# Fitting a nanobody to a bleomycin resistance protein

This site on the Leeuwenhoekiella bleomycin resistance protein mixes hydrophobic side chains with charged ones across a helix and neighboring strands. A binder has to cover the greasy surface while leaving the charges and backbone groups either paired or in water. None of these nanobodies has been made or assayed, so all structures and binding effects are predictions.

Target: MSASNTDYLAQIIPILPVKDVLEALEFYIKKLGFELVFIDEERQPRYAGIRRNNIALHLQWHEASEWEQDKNRPMLRIQVQGIENLYKKYQLMGVFHNHTSLEEKPWGTLEFAFYDPFKNGLIFYAEA

Starting nanobody: QVQLQESGGGLVQAGGSLRLSCAASGTIPSLYVMGWYRQAPGKEREFVAAIILKDIITYADSVKGRFTISRDNAKNTVYLQMNSLKPEDTAVYYCAVRLVRGRSERIYYYWGQGTQVTVSS

In silico complex, binder last:
């Protein structure tokens, strides 16, 4: 076995636009179980990093005028171990929309999805 | 450097209450997370409660509704009010501070020495 190539892509960190970084931190930490990794400042933050297990996300402030327009927001697919337990926890946190349910999909996954308060889409899935 | 001193542990009967305190001293950045962890004999250290920034508070499911974390910013002290204690709450309780550094993805903890909580039936 020869020495392996020393370069490779190691991680991707989506940057989610948010109207208010402190509000986003409260949602992701209290409701979704993320932990704060870093924040640029405490009083009026414009950028923060969060993580849950191996999933890291960044939260970026976007100015108020962006939220008066119908803009496409990121959609994330997040692979989960123990998706039934995660579904029950998030259901108890009251974060689901009217038709959110844990469903088997034609492409062979078990999934549920909802939006954060800033219209970023979160799809949690597991292989069926 | 951050130094942490826990106090308030002891022996208490099931159903009783204790209040833990953790005083932080030394060079303390304004951007940090303060919390409580516990470790029972033969088990891994587990999360109990934390205050993030000024007022984001989280609890482990096992203590929610029974424990209350609070902070006195003037004294750099965090408290854990533990009510309705059960024998399974028996553990060494550790105060911890996490430093929030720039945009580093590294997470750093400073730990106290721990204080023993023993809940008898």
């Amino acid at each position: 076995m020869s020495a392996s190539n020393t370069d490779y892509l190691a991680q991707i960190i989506p940057i989610l636009p948010v109207k208010d970084v402190l509000e986003a931190l409260e949602f992701y930490i209290k409701k979704l179980g993320f932990e704060l990794v870093f924040i640029d400042e405490e009083r009026q933050p414009r950028y923060a990093g969060i993580r849950r297990n191996n999933i890291a996300l960044h939260l970026q402030w976007h100015e108020a005028s962006e939220w008066e327009q119908d803009k496409n927001r990121p959609m994330l697919r997040i692979q989960v171990q123990g998706i039934e337990n995660l579904y029950k926890k998030y259901q108890l946190m009251g974060v689901f929309h009217n038709h959110t349910s844990l469903e088997e999909k034609p492409w062979g996954t078990l999934e549920f999805a909802f939006y954060d308060p800033f219209k970023n889409g979160l799809i949690f899935y597991a292989e069926a | 450097q951050v130094q942490l001193q826990e106090s308030g542990g002891g022996l208490v009967q099931a159903g009783g209450s204790l209040r833990l305190s953790c005083a932080a001293s030394g060079t303390i950045p304004s951007l940090y997370v303060m919390g409580w962890y516990r470790q029972a004999p033969g088990k891994e250290r587990e999360f109990v409660a934390a205050i993030i920034l000024k007022d984001i508070i989280t609890y482990a499911d096992s203590v929610k509704g029974r424990f209350t974390i609070s902070r006195d910013n003037a004294k750099n002290t965090v408290y854990l009010q533990m009510n309705s204690l059960k024998p399974e709450d028996t553990a060494v309780y550790y105060c911890a501070v996490r430093l929030v550094r720039g945009r580093s993805e590294r997470i750093y903890y400073y730990w106290g020495q721990g204080t023993q909580v023993t809940v008898s039936s």

Numbering is sequential along each chain and follows no antibody scheme. Each mutant is built on, and compared with, the best design so far, called the reference.

## The CDR loops across the helix and strands

I52Y/V100K changes binder Ile52, which rests on target Ile29 and Leu36, and binder Val100, which lies against target Leu36 and Phe38. The pair is predicted to make the nanobody a far weaker binder. No reliable pose emerges. Extra bulk or a charge on this hydrophobic surface could be responsible.

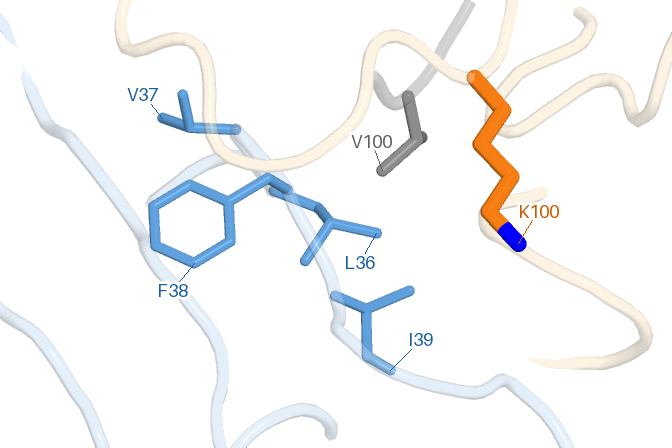
V100K beside target Leu36, Val37, Phe38 and Ile39, with the old side chain gray, the new one orange and target residues blue. These views use one predicted model apiece and draw its polar contacts as dashes; only those that persist from model to model count as bonds in the text.

L31K/R98Y replaces binder Leu31, which touches target Ile39, Glu41 and Glu42, and binder Arg98, which forms a salt bridge with target Glu35 and a hydrogen bond to the Leu36 backbone. The predicted binding verdict: worsened. The mutant's placement is uncertain, so lost packing and lost polar bonds both remain possible causes.

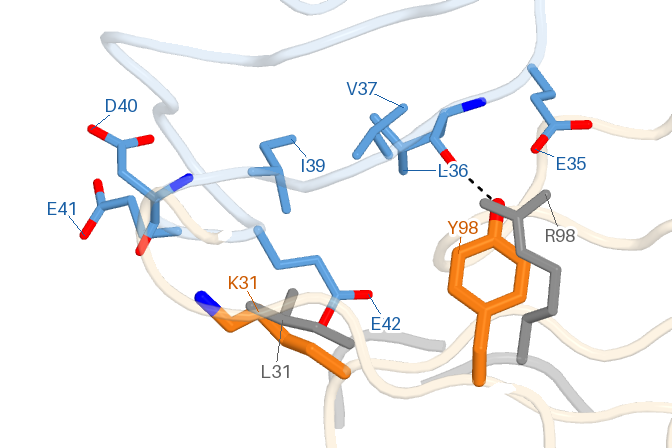
L31K/R98Y near target Glu35, Leu36, Ile39, Glu41 and Glu42.

L53S/R98Y combines the same Arg98 change with one at binder Leu53, which covers target Leu36 and Ile39. The computed effect on binding is strongly unfavorable. There is no dependable pose to inspect, but serine is plausibly too small and polar to replace that leucine.

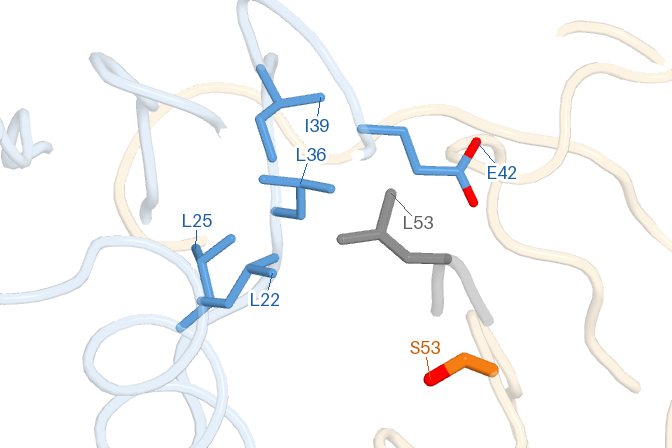
L53S, laid onto the reference pose, near target Leu22, Leu25, Leu36, Ile39 and Glu42.

L99N alters binder Leu99, a CDR3 residue with no persistent target contact. It renders the binder far less potent in the prediction. The complex cannot be modelled with confidence, and the contacts do not explain the loss.

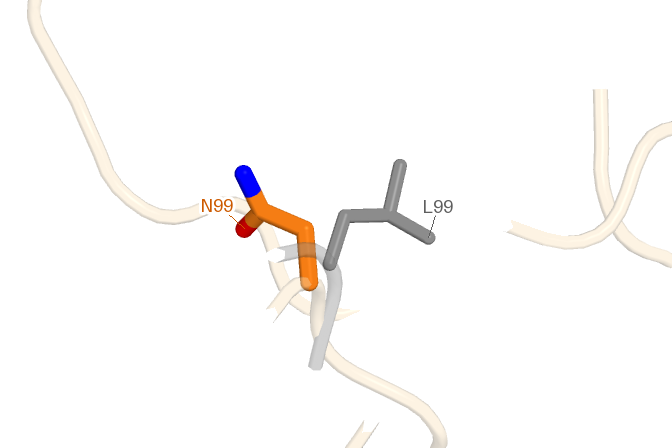
L99N, laid onto the reference pose, with no target residue close enough to draw.

K54N/I56T changes binder Lys54, which grazes target Glu42, and binder Ile56, which sits on Leu25, Ile29 and Lys30 of the target helix. The verdict on modelled binding: much worse. No trustworthy pose results. Threonine may cover the helix poorly, although its effect is not isolated.

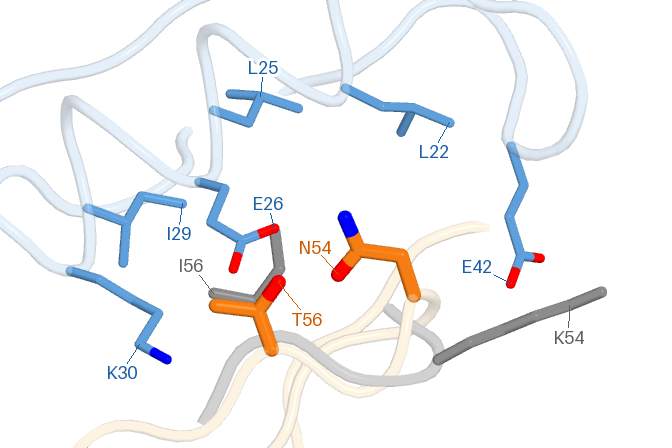
K54N/I56T, laid onto the reference pose, near target Leu25, Ile29, Lys30 and Glu42.

R98W/G102D replaces binder Arg98, the partner of target Glu35 and Leu36, and binder Gly102, which skims target Phe38 and Ile39. The expected effect is highly unfavorable for binding. The pose is unresolved, but tryptophan cannot form a salt bridge, and aspartate may suit those hydrophobic neighbors badly. The starting design remains the reference.

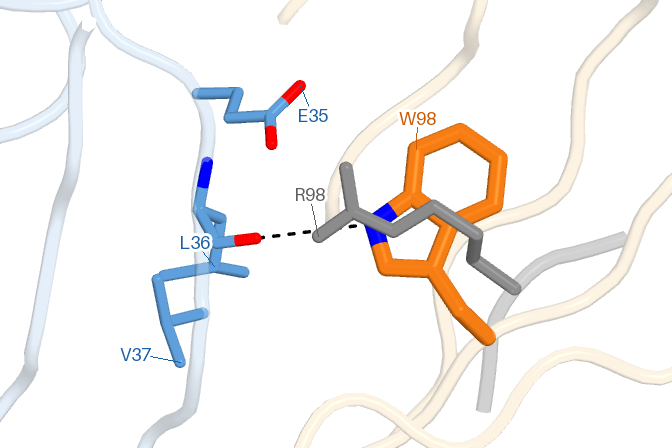
R98W beside target Glu35, Leu36 and Val37.

R98K/I107P changes that arginine together with binder Ile107, which only brushes target Glu35 and Arg51. The pair renders the binder more potent in the prediction and becomes the reference. Lys98 keeps the hydrogen bond to the target Leu36 backbone without the salt bridge, and Pro107 settles on target Val37. Binder Thr58 takes over from Ile56 on target Ile29, while framework Asp61 pairs with target Lys89. Proline may stiffen CDR3 in a useful shape, but neither change can take sole credit.

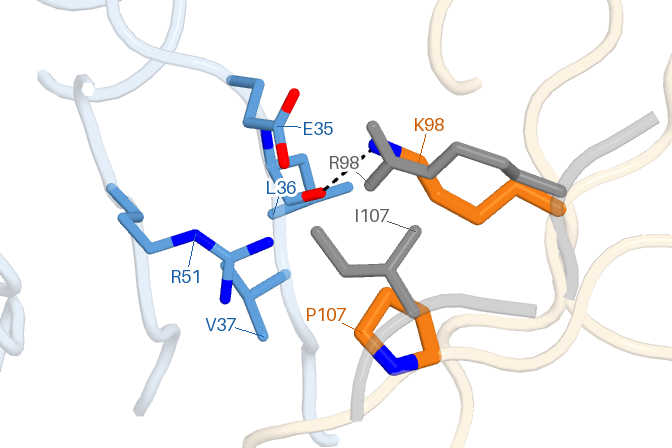
R98K/I107P near target Glu35, Leu36, Val37 and Arg51.

## CDR2 at the target helix

I56M changes only binder Ile56, now lying against target Leu25, Glu26 and Lys30. The computed binding verdict is an improvement, and Met56 is carried forward. It contacts target Leu25, Glu26 and Ile29, while binder Thr58 leaves Ile29 and binder Lys54 gains a backbone hydrogen bond to target Glu42. A longer, unbranched side chain probably follows the helix surface more easily.

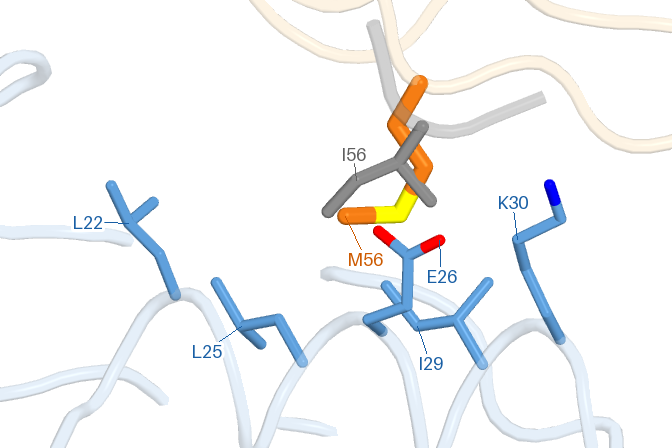
I56M beside target Leu22, Leu25, Glu26, Ile29 and Lys30.

## Along the target strand from Glu35 to Ile39

K98R/R101Y changes binder Lys98, bonded to the target Leu36 backbone, and binder Arg101, in marginal contact with target Ile39. The predicted effect on binding is strongly unfavorable. Arg98 keeps the hydrogen bond and regains the salt bridge to target Glu35, Tyr101 stays marginal, and binder Pro107 loses its packing on target Val37. That packing may matter more than the ion pair, though the tyrosine could also contribute to the loss.

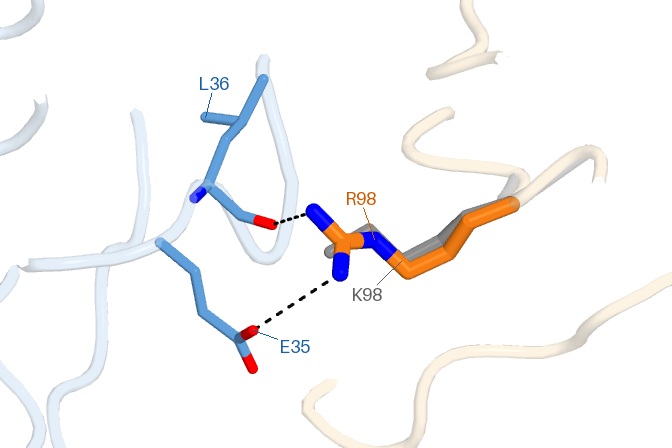
K98R beside target Glu35 and Leu36.

L53I/S104H alters binder Leu53, resting on target Leu36, Ile39 and Glu42, and binder Ser104, which grazes target Val37 and Phe38. Together they make the binder less potent in the model. Ile53 trades target Leu36 for Leu22, and His104 contacts target Val37 and bonds to its backbone. Among other shifts, binder Ile52, Val100 and Glu105 lose target Leu36, Phe38 and Ile13 respectively, and binder Arg106 approaches target Arg51. Lost packing and charge repulsion likely outweigh the gains.

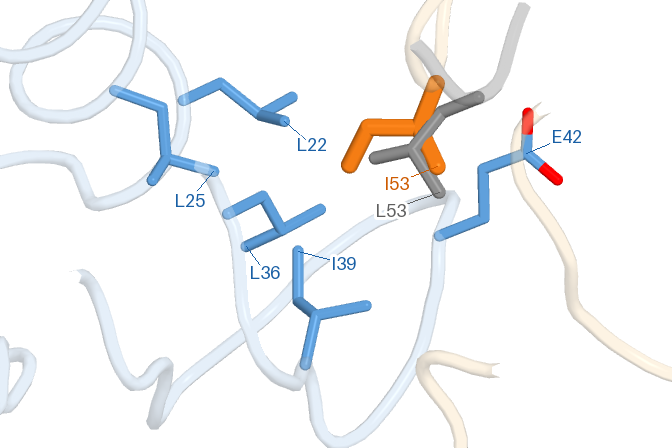
L53I near target Leu22, Leu25, Leu36, Ile39 and Glu42.

L99N now goes into the current reference, where binder Leu99 lightly touches target Val37. The predicted binding verdict: about steady, and the change is not kept. Asn99 makes the same faint contact. Given its large cost in the starting design, this change seems to depend on the surrounding sequence.

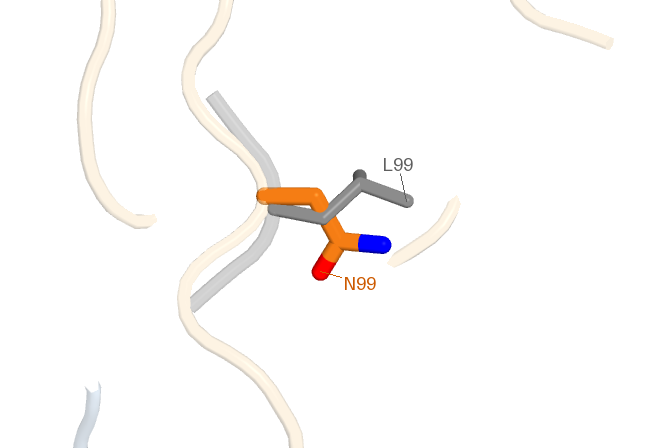
L99N, with no target residue near enough to be shown.

R106E/P107R replaces binder Arg106, which has no lasting target contact, and binder Pro107, seated on target Val37. The modelled effect is unfavorable for binding. Glu106 finds no stable partner, and Arg107 exchanges the packing for a salt bridge to target Glu35. An ion pair may be a poor substitute for proline's fit and rigidity, although the charge reversal next door could matter too.

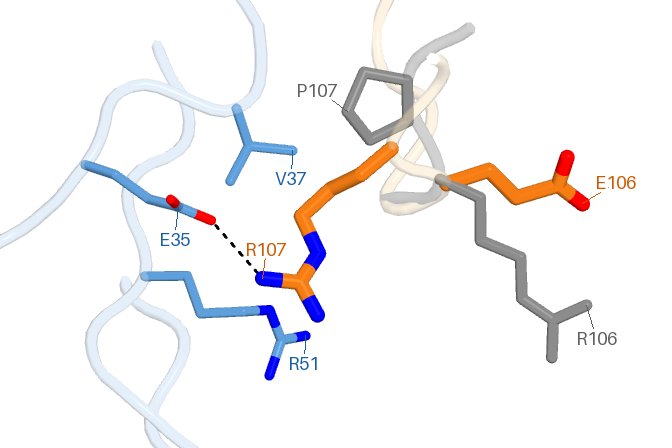
R106E/P107R near target Glu35, Val37 and Arg51.

R101S shortens binder Arg101, which just reaches target Ile39. It leaves predicted binding neither clearly stronger nor weaker, so the reference stands. Ser101 touches the same residue just as lightly, suggesting that the arginine's charge adds little.

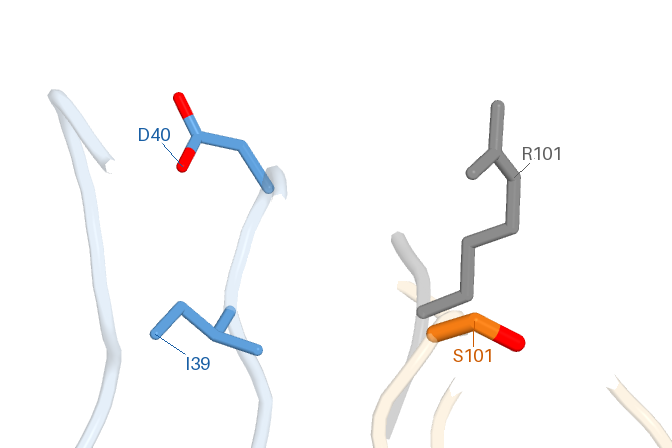
R101S beside target Ile39 and Asp40.

K98R/V100I changes binder Lys98, on the target Leu36 backbone, and binder Val100, which nestles against target Leu36, Val37 and Phe38 and pairs backbone to backbone with Ile39. The verdict on computed binding: worsened. Both backbone bonds survive, and binder Arg98 and Tyr109 engage target Glu35. However, Ile100 now rests on target Val37 and Ile39, and binder Leu31 loses target Glu41. The new polar contacts apparently fail to offset the shifted packing.

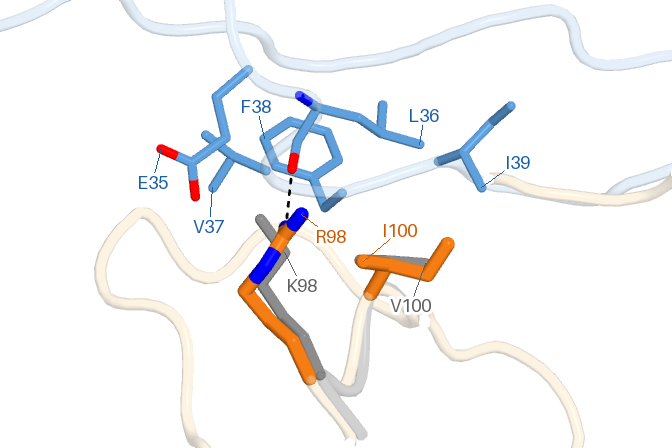
K98R/V100I along target Glu35, Leu36, Val37, Phe38 and Ile39.

L99R/V100A changes the same valine along with binder Leu99, which brushes target Val37. The expected effect on binding is very unfavorable. Arg99 has no consistent contact, and Ala100 retains only target Phe38, losing the backbone pairing. The bond from binder Lys54 to target Glu42 also goes. Alanine is probably too small to seat the loop, though Arg99 may share the blame.

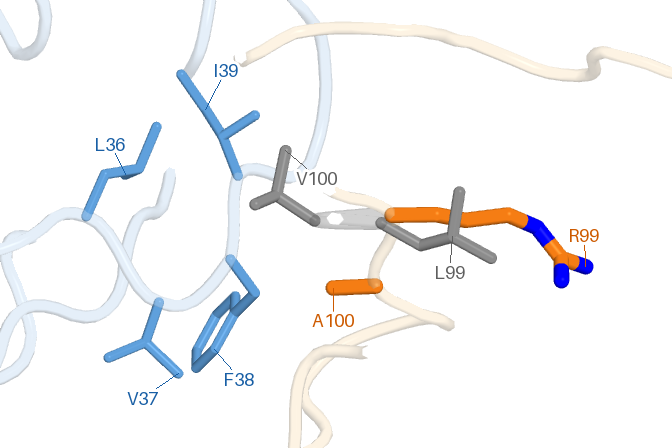
L99R/V100A near target Leu36, Val37, Phe38 and Ile39.

## CDR1 near target Ile39 to Glu42

S30G/L31P alters binder Ser30, which skims target Glu42, and binder Leu31, which lies against target Glu41 and Glu42. The pair is predicted to render the binder more potent, and both changes are kept. Gly30 makes no sustained contact, while Pro31 rests on target Ile39. The nonpolar ring plausibly finds a better partner there than leucine has in the glutamates, and glycine may help the loop accommodate it.

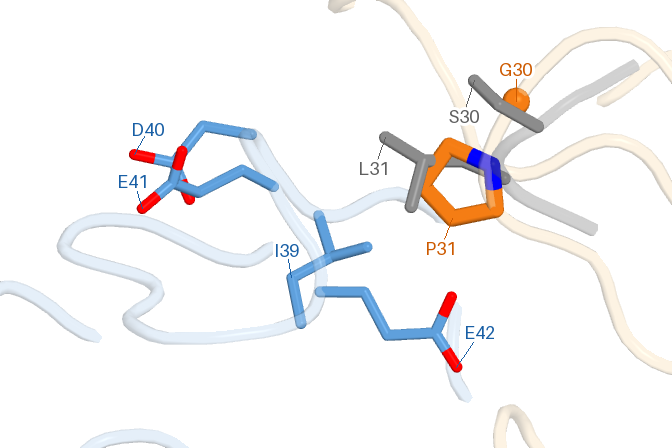
S30G/L31P beside target Ile39, Asp40, Glu41 and Glu42.

## The whole interface

The best design carries S30G/L31P/I56M/R98K/I107P. Its interface is modelled with confidence, and it is predicted to bind far better than the start.

Best design: QVQLQESGGGLVQAGGSLRLSCAASGTIPGPYVMGWYRQAPGKEREFVAAIILKDMITYADSVKGRFTISRDNAKNTVYLQMNSLKPEDTAVYYCAVKLVRGRSERPYYYWGQGTQVTVSS

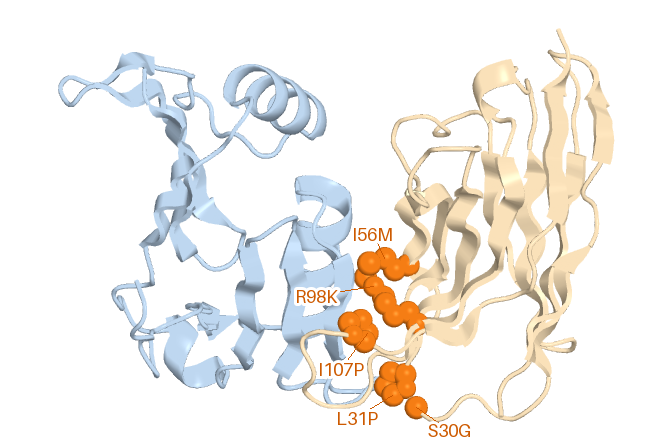
The final complex, with the target pale blue, the binder pale orange and side chains that differ from the start as orange spheres.

The predictions favor closely fitted hydrophobic side chains over the target's helix and strand. Binder Met56 covers the helix around target Leu25 and Ile29, binder Ile52 and Leu53 share target Leu36, and binder Pro31 and Pro107 sit on target Ile39 and Val37 respectively. At binder position 100, valine combines packing on target Leu36 to Phe38 with backbone pairing to Ile39.

Polar contacts complete the favored arrangement. Binder Lys98 bonds to the target Leu36 backbone, binder Lys54 to target Glu42, binder Glu105 to target Arg51 and His58, and binder Asp61 to target Lys89.

The warnings come mostly from paired changes, so they are less certain for any one position. In the binder, the predictions disfavor aromatics at 52 or 98, small polar residues at 53 or 56, and resizing or charging Val100. They also favor keeping the packing along the strand over trading it for a salt bridge to target Glu35.